Q: What is the target, and where is the site?

A: It is DsbA from Streptomyces, a disulfide bond formation protein, or possibly one domain of it. The site spans several helices and adjoining loops, mixing charged side chains with small and hydrophobic ones.

Q: The target sequence is: MSDSSTAGPVVLDVWCELQCADCHTALADLRALRARYGDRLDVRLRHFPLDKHRHSFAAAQAAEEAVEQGQGWAYAEAVLARHAELADRGEPLLLEVARRLGLDDEEFDTALIDGRHTLIVDADQAEGKAIGVTGTPTYVIGGERLDGGKSQDGLRERVEEIADRLLAEV

The starting binder, a nanobody of 113 residues, is: EVQLVESGGGVVQPGGSLRLSCVASRIISEYNTFAWYRQTPGNQRDWLATIFSEDDTDYADSVKGRFTVSRDNAKNTVYLQMNSLRPEDTALYYCRDVDGDYWGQGTLVTVSS

Folding the sequences together gives this model.
């Protein structure tokens, strides 16, 4: 008996931080996944700032402000493309990227100063630690955790396999 | 919020060409990712092409070599050049701001003799 049922999108959580070179390397796959599956795959950036990366916490807060302004992924990708420059320049780079995307950079500056996104970033990091995330990027889809920090070979294909299976279940 | 308006659809004979445009209400920069999809009645939307933040592109196998996605950031516009059109390319064509998950209302392409 065939039954047409509606389900919410498949969720892919990606634990990452914006000074991370491996997260930058992952961007091509993440862009391809977001585009290929349309609204059937919800790729979520989950914050996992690393103590060794001086500006990763500020960059995570900035990314959340970009989410509020409707350009979260564009902002995260732009910062990651310049992750080495972020390490050097810090918050001035975060504001420059906001300006280049046409975002309200005065609101960005205020958000970084007043720390309005701190709780979201802390909550993401705490959840990541609780499920065993130890580095970035780490993917979680369909209950499976995939470690992209060691090697990204075959990760996109594994994500596609899981996503296709979940989307085919009715 | 971002509004997207597609245009350039119409009726064309097999083998013909069309260029679709998608005008965004917000400034497009090299950091934004946009994609094109199409949909026939009773079917899911099919992904066709993506233009990424570094102007890299990706294409579905069914359109590779025939369709080209591009953009003009000064005009807040993303394009889909469609060549060698076939009757099976008849569909409603949508653009999407992938980053904000905003969709246009679509533009109709009909390929018939």

How should I read the results?

A: Every structure and outcome is a computed prediction, untested by experiment. Residues are numbered sequentially along each chain, not by an antibody scheme. Each round is compared with the parent, the best design so far. The first parent is the starting nanobody, which has no reliably predicted binding pose.

Q: Will the target be bound less tightly after F52H?

A: No, far more tightly, by prediction. The binder now settles into a pose, with H52 in CDR2 lying against target R31 and hydrogen bonding to target R31 and E77. Histidine keeps a flat ring but adds polar nitrogens, which probably suit this charged patch better than phenylalanine does. F52H joins the parent.

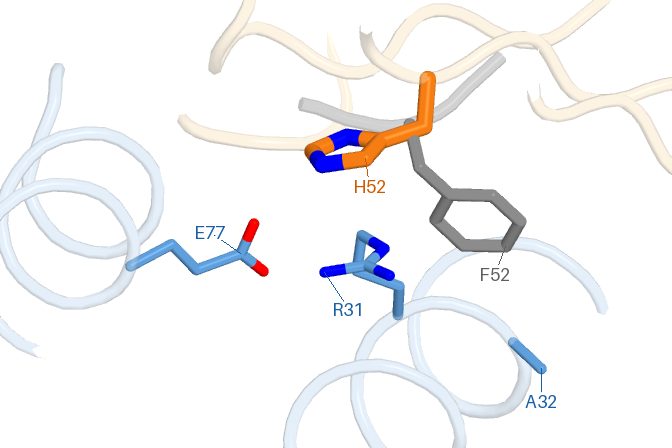
Close-up of F52H near target R31, A32 and E77, with the old side chain gray, the new one orange and target residues blue. Only one of the repeated predictions is pictured each time, with dashes for its possible hydrogen bonds; the text goes by what most predictions agree on, which may be fewer bonds.

Q: If we swap in N32I, does the binder hold on any differently?

A: Yes, its predicted hold is much weaker. N32 in CDR1 hydrogen bonds to target Q71, whereas isoleucine only grazes target Q71 and A74. Binder D99 also loses its bond to the target A74 backbone and sits near the like-charged target E77. It seems a polar contact is lost with little in return. The parent stays.

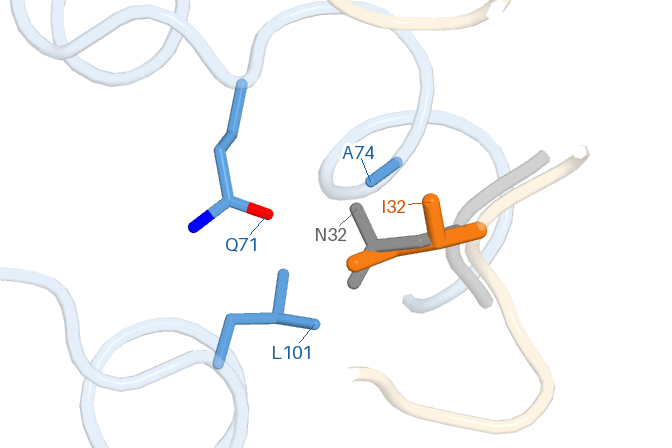
Close-up of N32I near target Q71, A74 and L101.

Q: Where does D56Q stand relative to the parent?

A: Far behind in predicted binding, so it is dropped. D56 in CDR2 forms a salt bridge with target R31, and with glutamine there no dependable pose emerges. A neutral amide cannot supply the charge pairing, which suggests that this parent leans heavily on it.

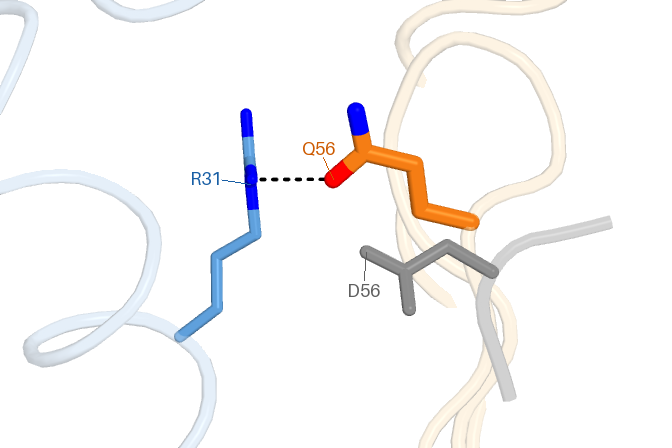
Close-up of D56Q near target R31.

Q: What's the likely effect of N32D+D56S+D99P?

A: Likely a large loss in binding, with no settled pose. In the parent, N32 bonds to target Q71 and D56 pairs with target R31. D99 in CDR3 forms a salt bridge with target R34 and bonds to the target A74 backbone. Serine and proline remove two charges, and proline restricts the loop, but the blame cannot be divided. None is kept.

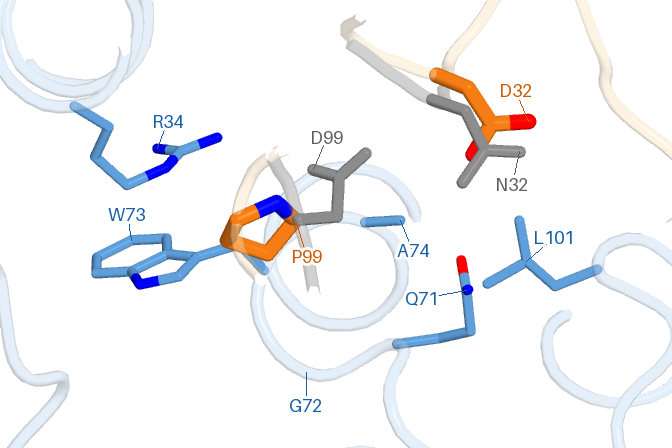
Close-up of D99P and N32D, laid onto the parent's pose, near target R34, Q71, G72, W73, A74 and L101.

Q: Will binding be weaker after T50S+H52Y?

A: No, it is predicted to be stronger. In CDR2, T50 rests on target A35, which the smaller serine hardly reaches. Y52 gives up histidine's hydrogen bonds but lies against both target R31 and A32, and binder D99 gains contact with target W73. The broader ring may help, though neither edit is tested alone. Both join the parent.

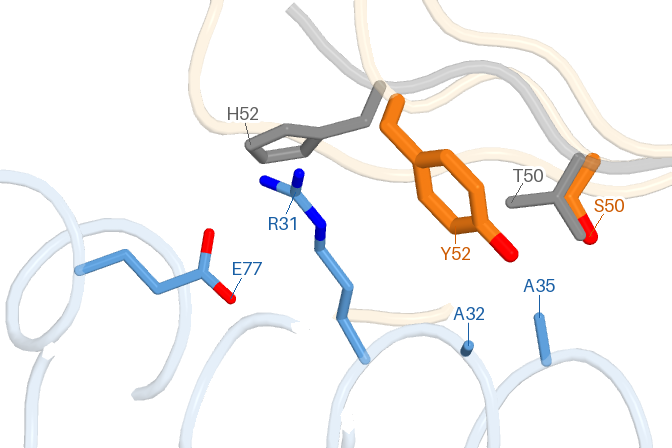
Close-up of H52Y and T50S near target R31, A32, A35 and E77.

Q: Does V98L+D101K change the binder's hold?

A: Not really; the prediction is about the same. Both sit in CDR3. L98 keeps valine's packing on target R34 and A35 and adds a backbone hydrogen bond to that arginine, while neither side chain at 101 makes lasting contact. Binder R96 gains a salt bridge with target D39 but loses contacts with target R34 and G38. The changes may cancel out, and the parent stays.

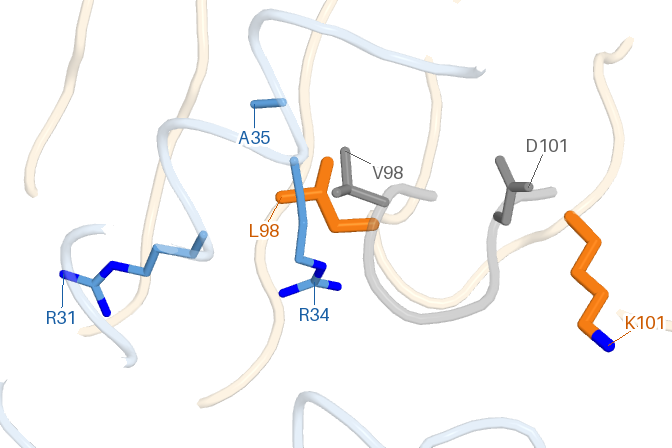
Close-up of V98L and D101K near target R31, R34 and A35.

Q: Where does Y52W+Y102F stand?

A: Far behind the parent in predicted binding. W52 still lies on target R31 and adds a hydrogen bond to target E77, but leaves target A32. In CDR3, F102 loses tyrosine's faint touch on target G70, and framework W103 comes off target D39. Tryptophan may be too bulky, but either edit could be responsible. Both are dropped.

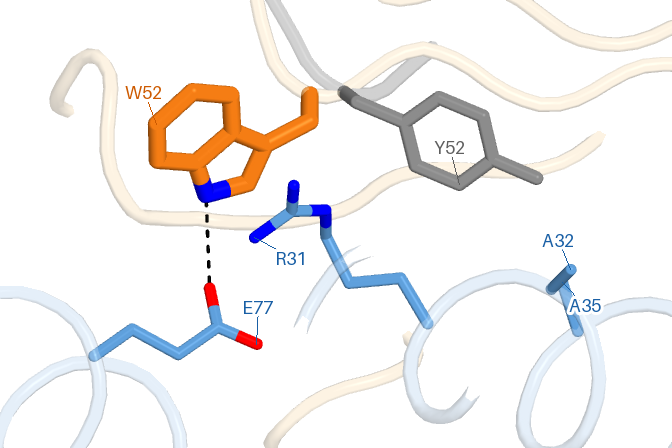
Close-up of Y52W near target R31, A32, A35 and E77.

Q: What's the likely effect of D99I?

A: Likely a large loss in binding, so D99 stays. In this parent, the aspartate pairs with target R34 and rests against target W73. With isoleucine, the pose becomes unreliable. A hydrophobic side chain might seem suited to a neighboring tryptophan, but the carboxylate's polar contacts apparently matter more.

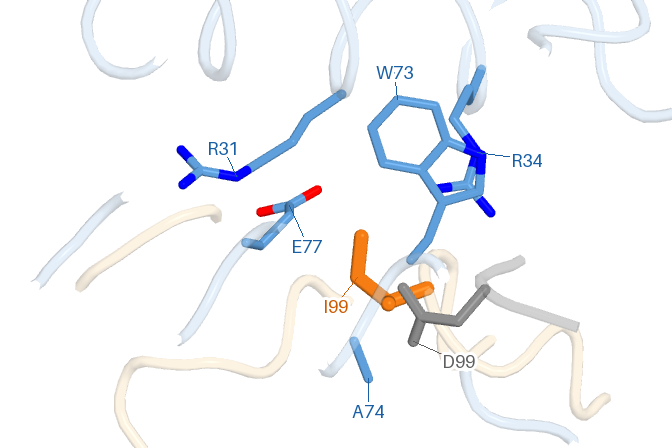
Close-up of D99I near target R31, R34, W73, A74 and E77.

Q: Will the target be bound less tightly after N32Q?

A: Yes, much less tightly in the prediction. Glutamine keeps the amide but is one carbon longer, and it loses the bond to target Q71 without finding another steady contact. The salt bridges from binder D56 to target R31 and binder D58 to target R36 also go, with D58 pairing with target R156 instead. That suggests the whole binder shifts. N32 stays.

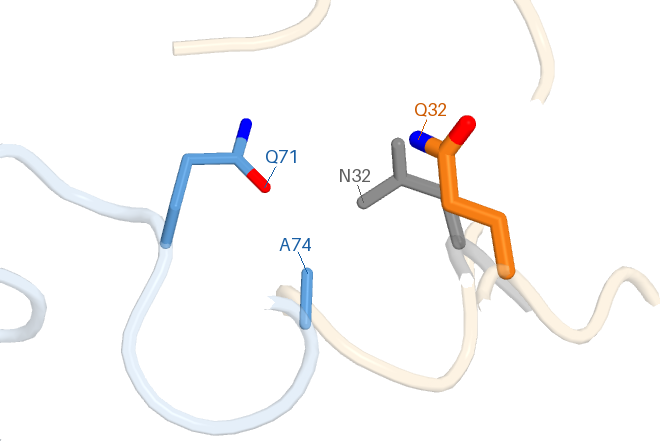
Close-up of N32Q near target Q71 and A74.

Q: If we swap in T33S+V98L+D101K, is the hold any different?

A: Yes, the binder is predicted to hold on better. Position 33 in CDR1 merely trades a light touch on target R31 for one on target E77. L98 packs on target A35 and bonds through its backbone to target R34, while K101 has no steady partner. Elsewhere, binder Y31 gains packing on target V97 and R100 and a hydrogen bond to target R82.

V98L+D101K made no real difference to this same parent, so T33S appears to tip the balance, at least alongside them. Perhaps the smaller serine lets CDR1 settle differently. All three join the parent.

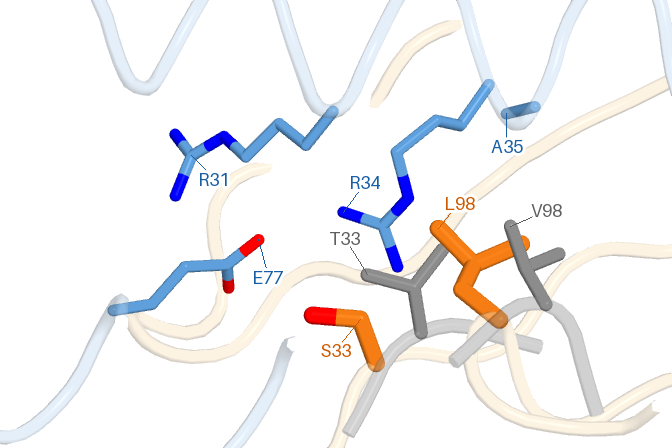
Close-up of V98L and T33S near target R31, R34, A35 and E77.

Q: Where does R26S stand against the parent?

A: About level in predicted binding. R26 in CDR1 lies against target Q71 and hydrogen bonds to it, while serine makes no lasting contact. The arginine seems dispensable, possibly because binder N32 and D99 also engage that glutamine. With no gain, the edit is not kept.

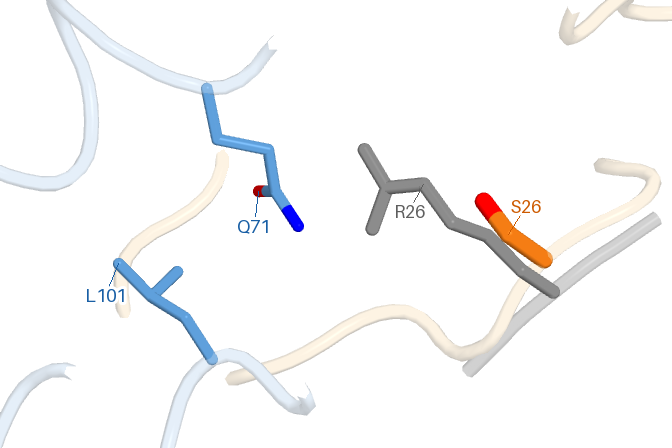
Close-up of R26S near target Q71 and L101.

Q: What should we expect from D99K?

A: A large predicted loss in binding, with no trustworthy pose. D99 now nestles against target Q71 and W73 and hydrogen bonds to the backbone of target G72, W73 and A74. Backbone NH groups near the start of a helix welcome a short carboxylate, and a long, positive lysine probably cannot fill that role. The parent stays.

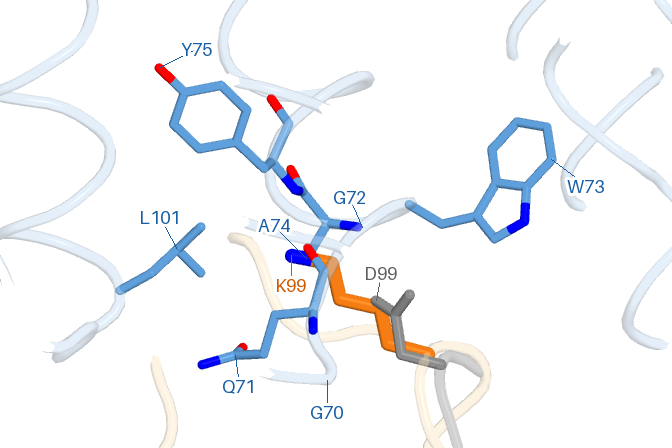
Close-up of D99K, laid onto the parent's pose, near target G70, Q71, G72, W73, A74, Y75 and L101.

Q: Will binding be weaker after Y31W+D99Y?

A: Yes, it is predicted to be far weaker. W31 in CDR1 keeps tyrosine's packing on target A78, V97, R100 and L101, but only leans on target R82 instead of bonding to it. Y99 touches target R34, W73 and A74 and bonds to target E77, yet loses aspartate's backbone bonds. Earlier rounds make D99Y the likelier cause, though it is not isolated. Neither is kept.

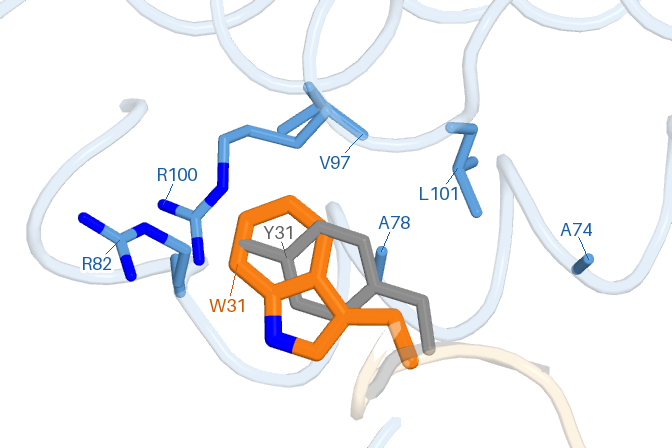
Close-up of Y31W near target A74, A78, R82, V97, R100 and L101.

Q: Does the binder hold on any differently with N32Y?

A: Not really; its predicted hold is much the same. Tyrosine gives up the bond to target Q71 but packs on target Q71, A74 and L101 and bonds to that leucine's backbone. Binder Y31 meanwhile loses its contacts with target A78 and R82. Unlike isoleucine or glutamine in earlier parents, tyrosine seems to replace what it removes. N32 stays.

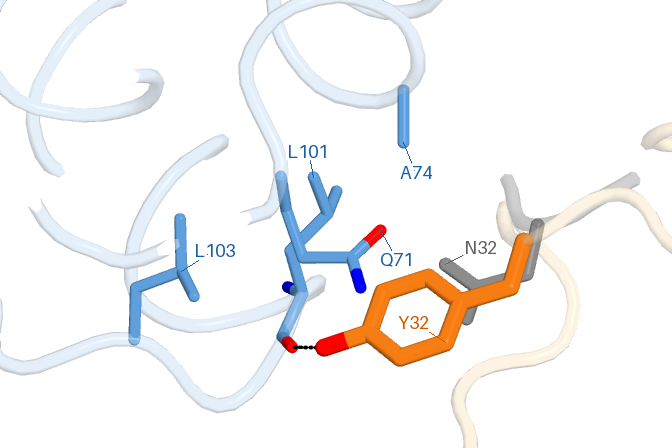
Close-up of N32Y near target Q71, A74, L101 and L103.

Q: Where does S29T+Y31L+D56Y stand?

A: Behind the parent in predicted binding. T29 in CDR1 packs on target L101, which serine only brushes. However, L31 loses tyrosine's contact with target V97 and its bond to target R82, and Y56 trades the salt bridge with target R31 for a glancing touch. Either loss could explain the decline. None carries forward.

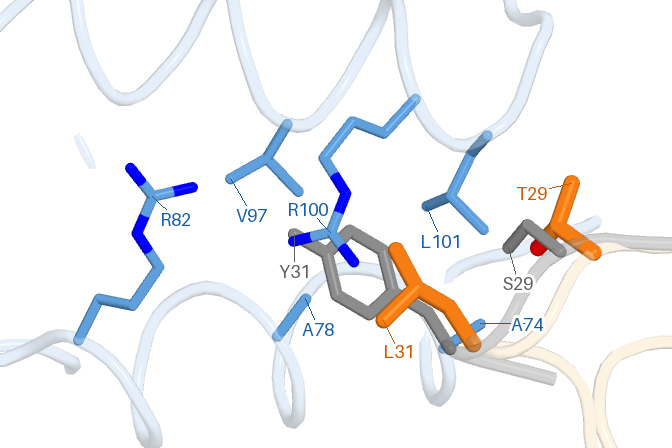
Close-up of Y31L and S29T near target A74, A78, R82, V97, R100 and L101.

Q: What's the likely effect of Y52N?

A: Likely a loss in binding. Asparagine still lies against target R31, but binder Y31 comes off target V97 and framework Y37 comes off target A35. The local contact does not explain the decline, though the ring may help seat the binder as a whole. Y52 stays.

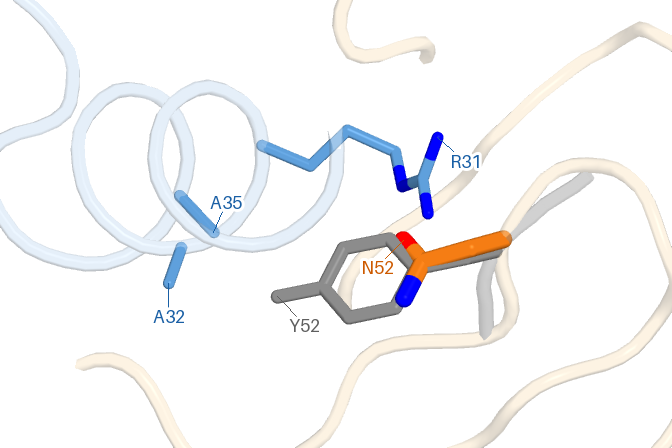
Close-up of Y52N near target R31, A32 and A35.

Q: Which design comes out best overall?

A: The one from round ten, which carries T33S+T50S+F52Y+V98L+D101K relative to the start. It has a confidently modelled interface and far better predicted binding than the starting nanobody.

Its sequence is: EVQLVESGGGVVQPGGSLRLSCVASRIISEYNSFAWYRQTPGNQRDWLASIYSEDDTDYADSVKGRFTVSRDNAKNTVYLQMNSLRPEDTALYYCRDLDGKYWGQGTLVTVSS

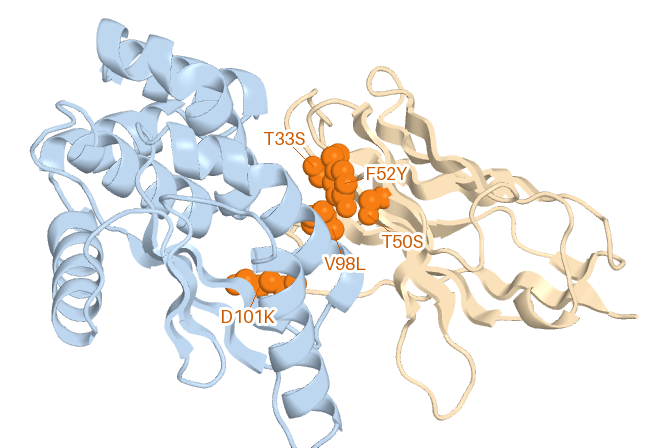
The whole final complex, with the target pale blue, the binder pale orange and side chains that differ from the start as orange spheres.

Q: What does this target want from a binder?

A: The predictions favor two short acidic side chains: D99 against the backbone of target G72 to A74, and D56 paired with target R31. Beside that arginine, position 52 does best with a moderately sized ring bearing a polar group, histidine or tyrosine. They also favor Y31, which covers target A78, V97, R100 and L101 while bonding to target R82, and a small serine at 33 alongside L98 and K101. Position 32 appears to need a side chain that can place a hydrogen bond, as asparagine and tyrosine do.

Further modelled contacts are not tested individually. Binder Y37, W47 and L98 gather around target A35, binder R96 and W103 engage target D39, and binder E30 and Q44 meet target R100 and R40, respectively.

The predictions argue against replacing either key aspartate, putting isoleucine or glutamine at 32, or using phenylalanine or asparagine at 52. Tryptophan at 31 or 52 and leucine at 31 are suspect too, though each appears only in combination with other edits.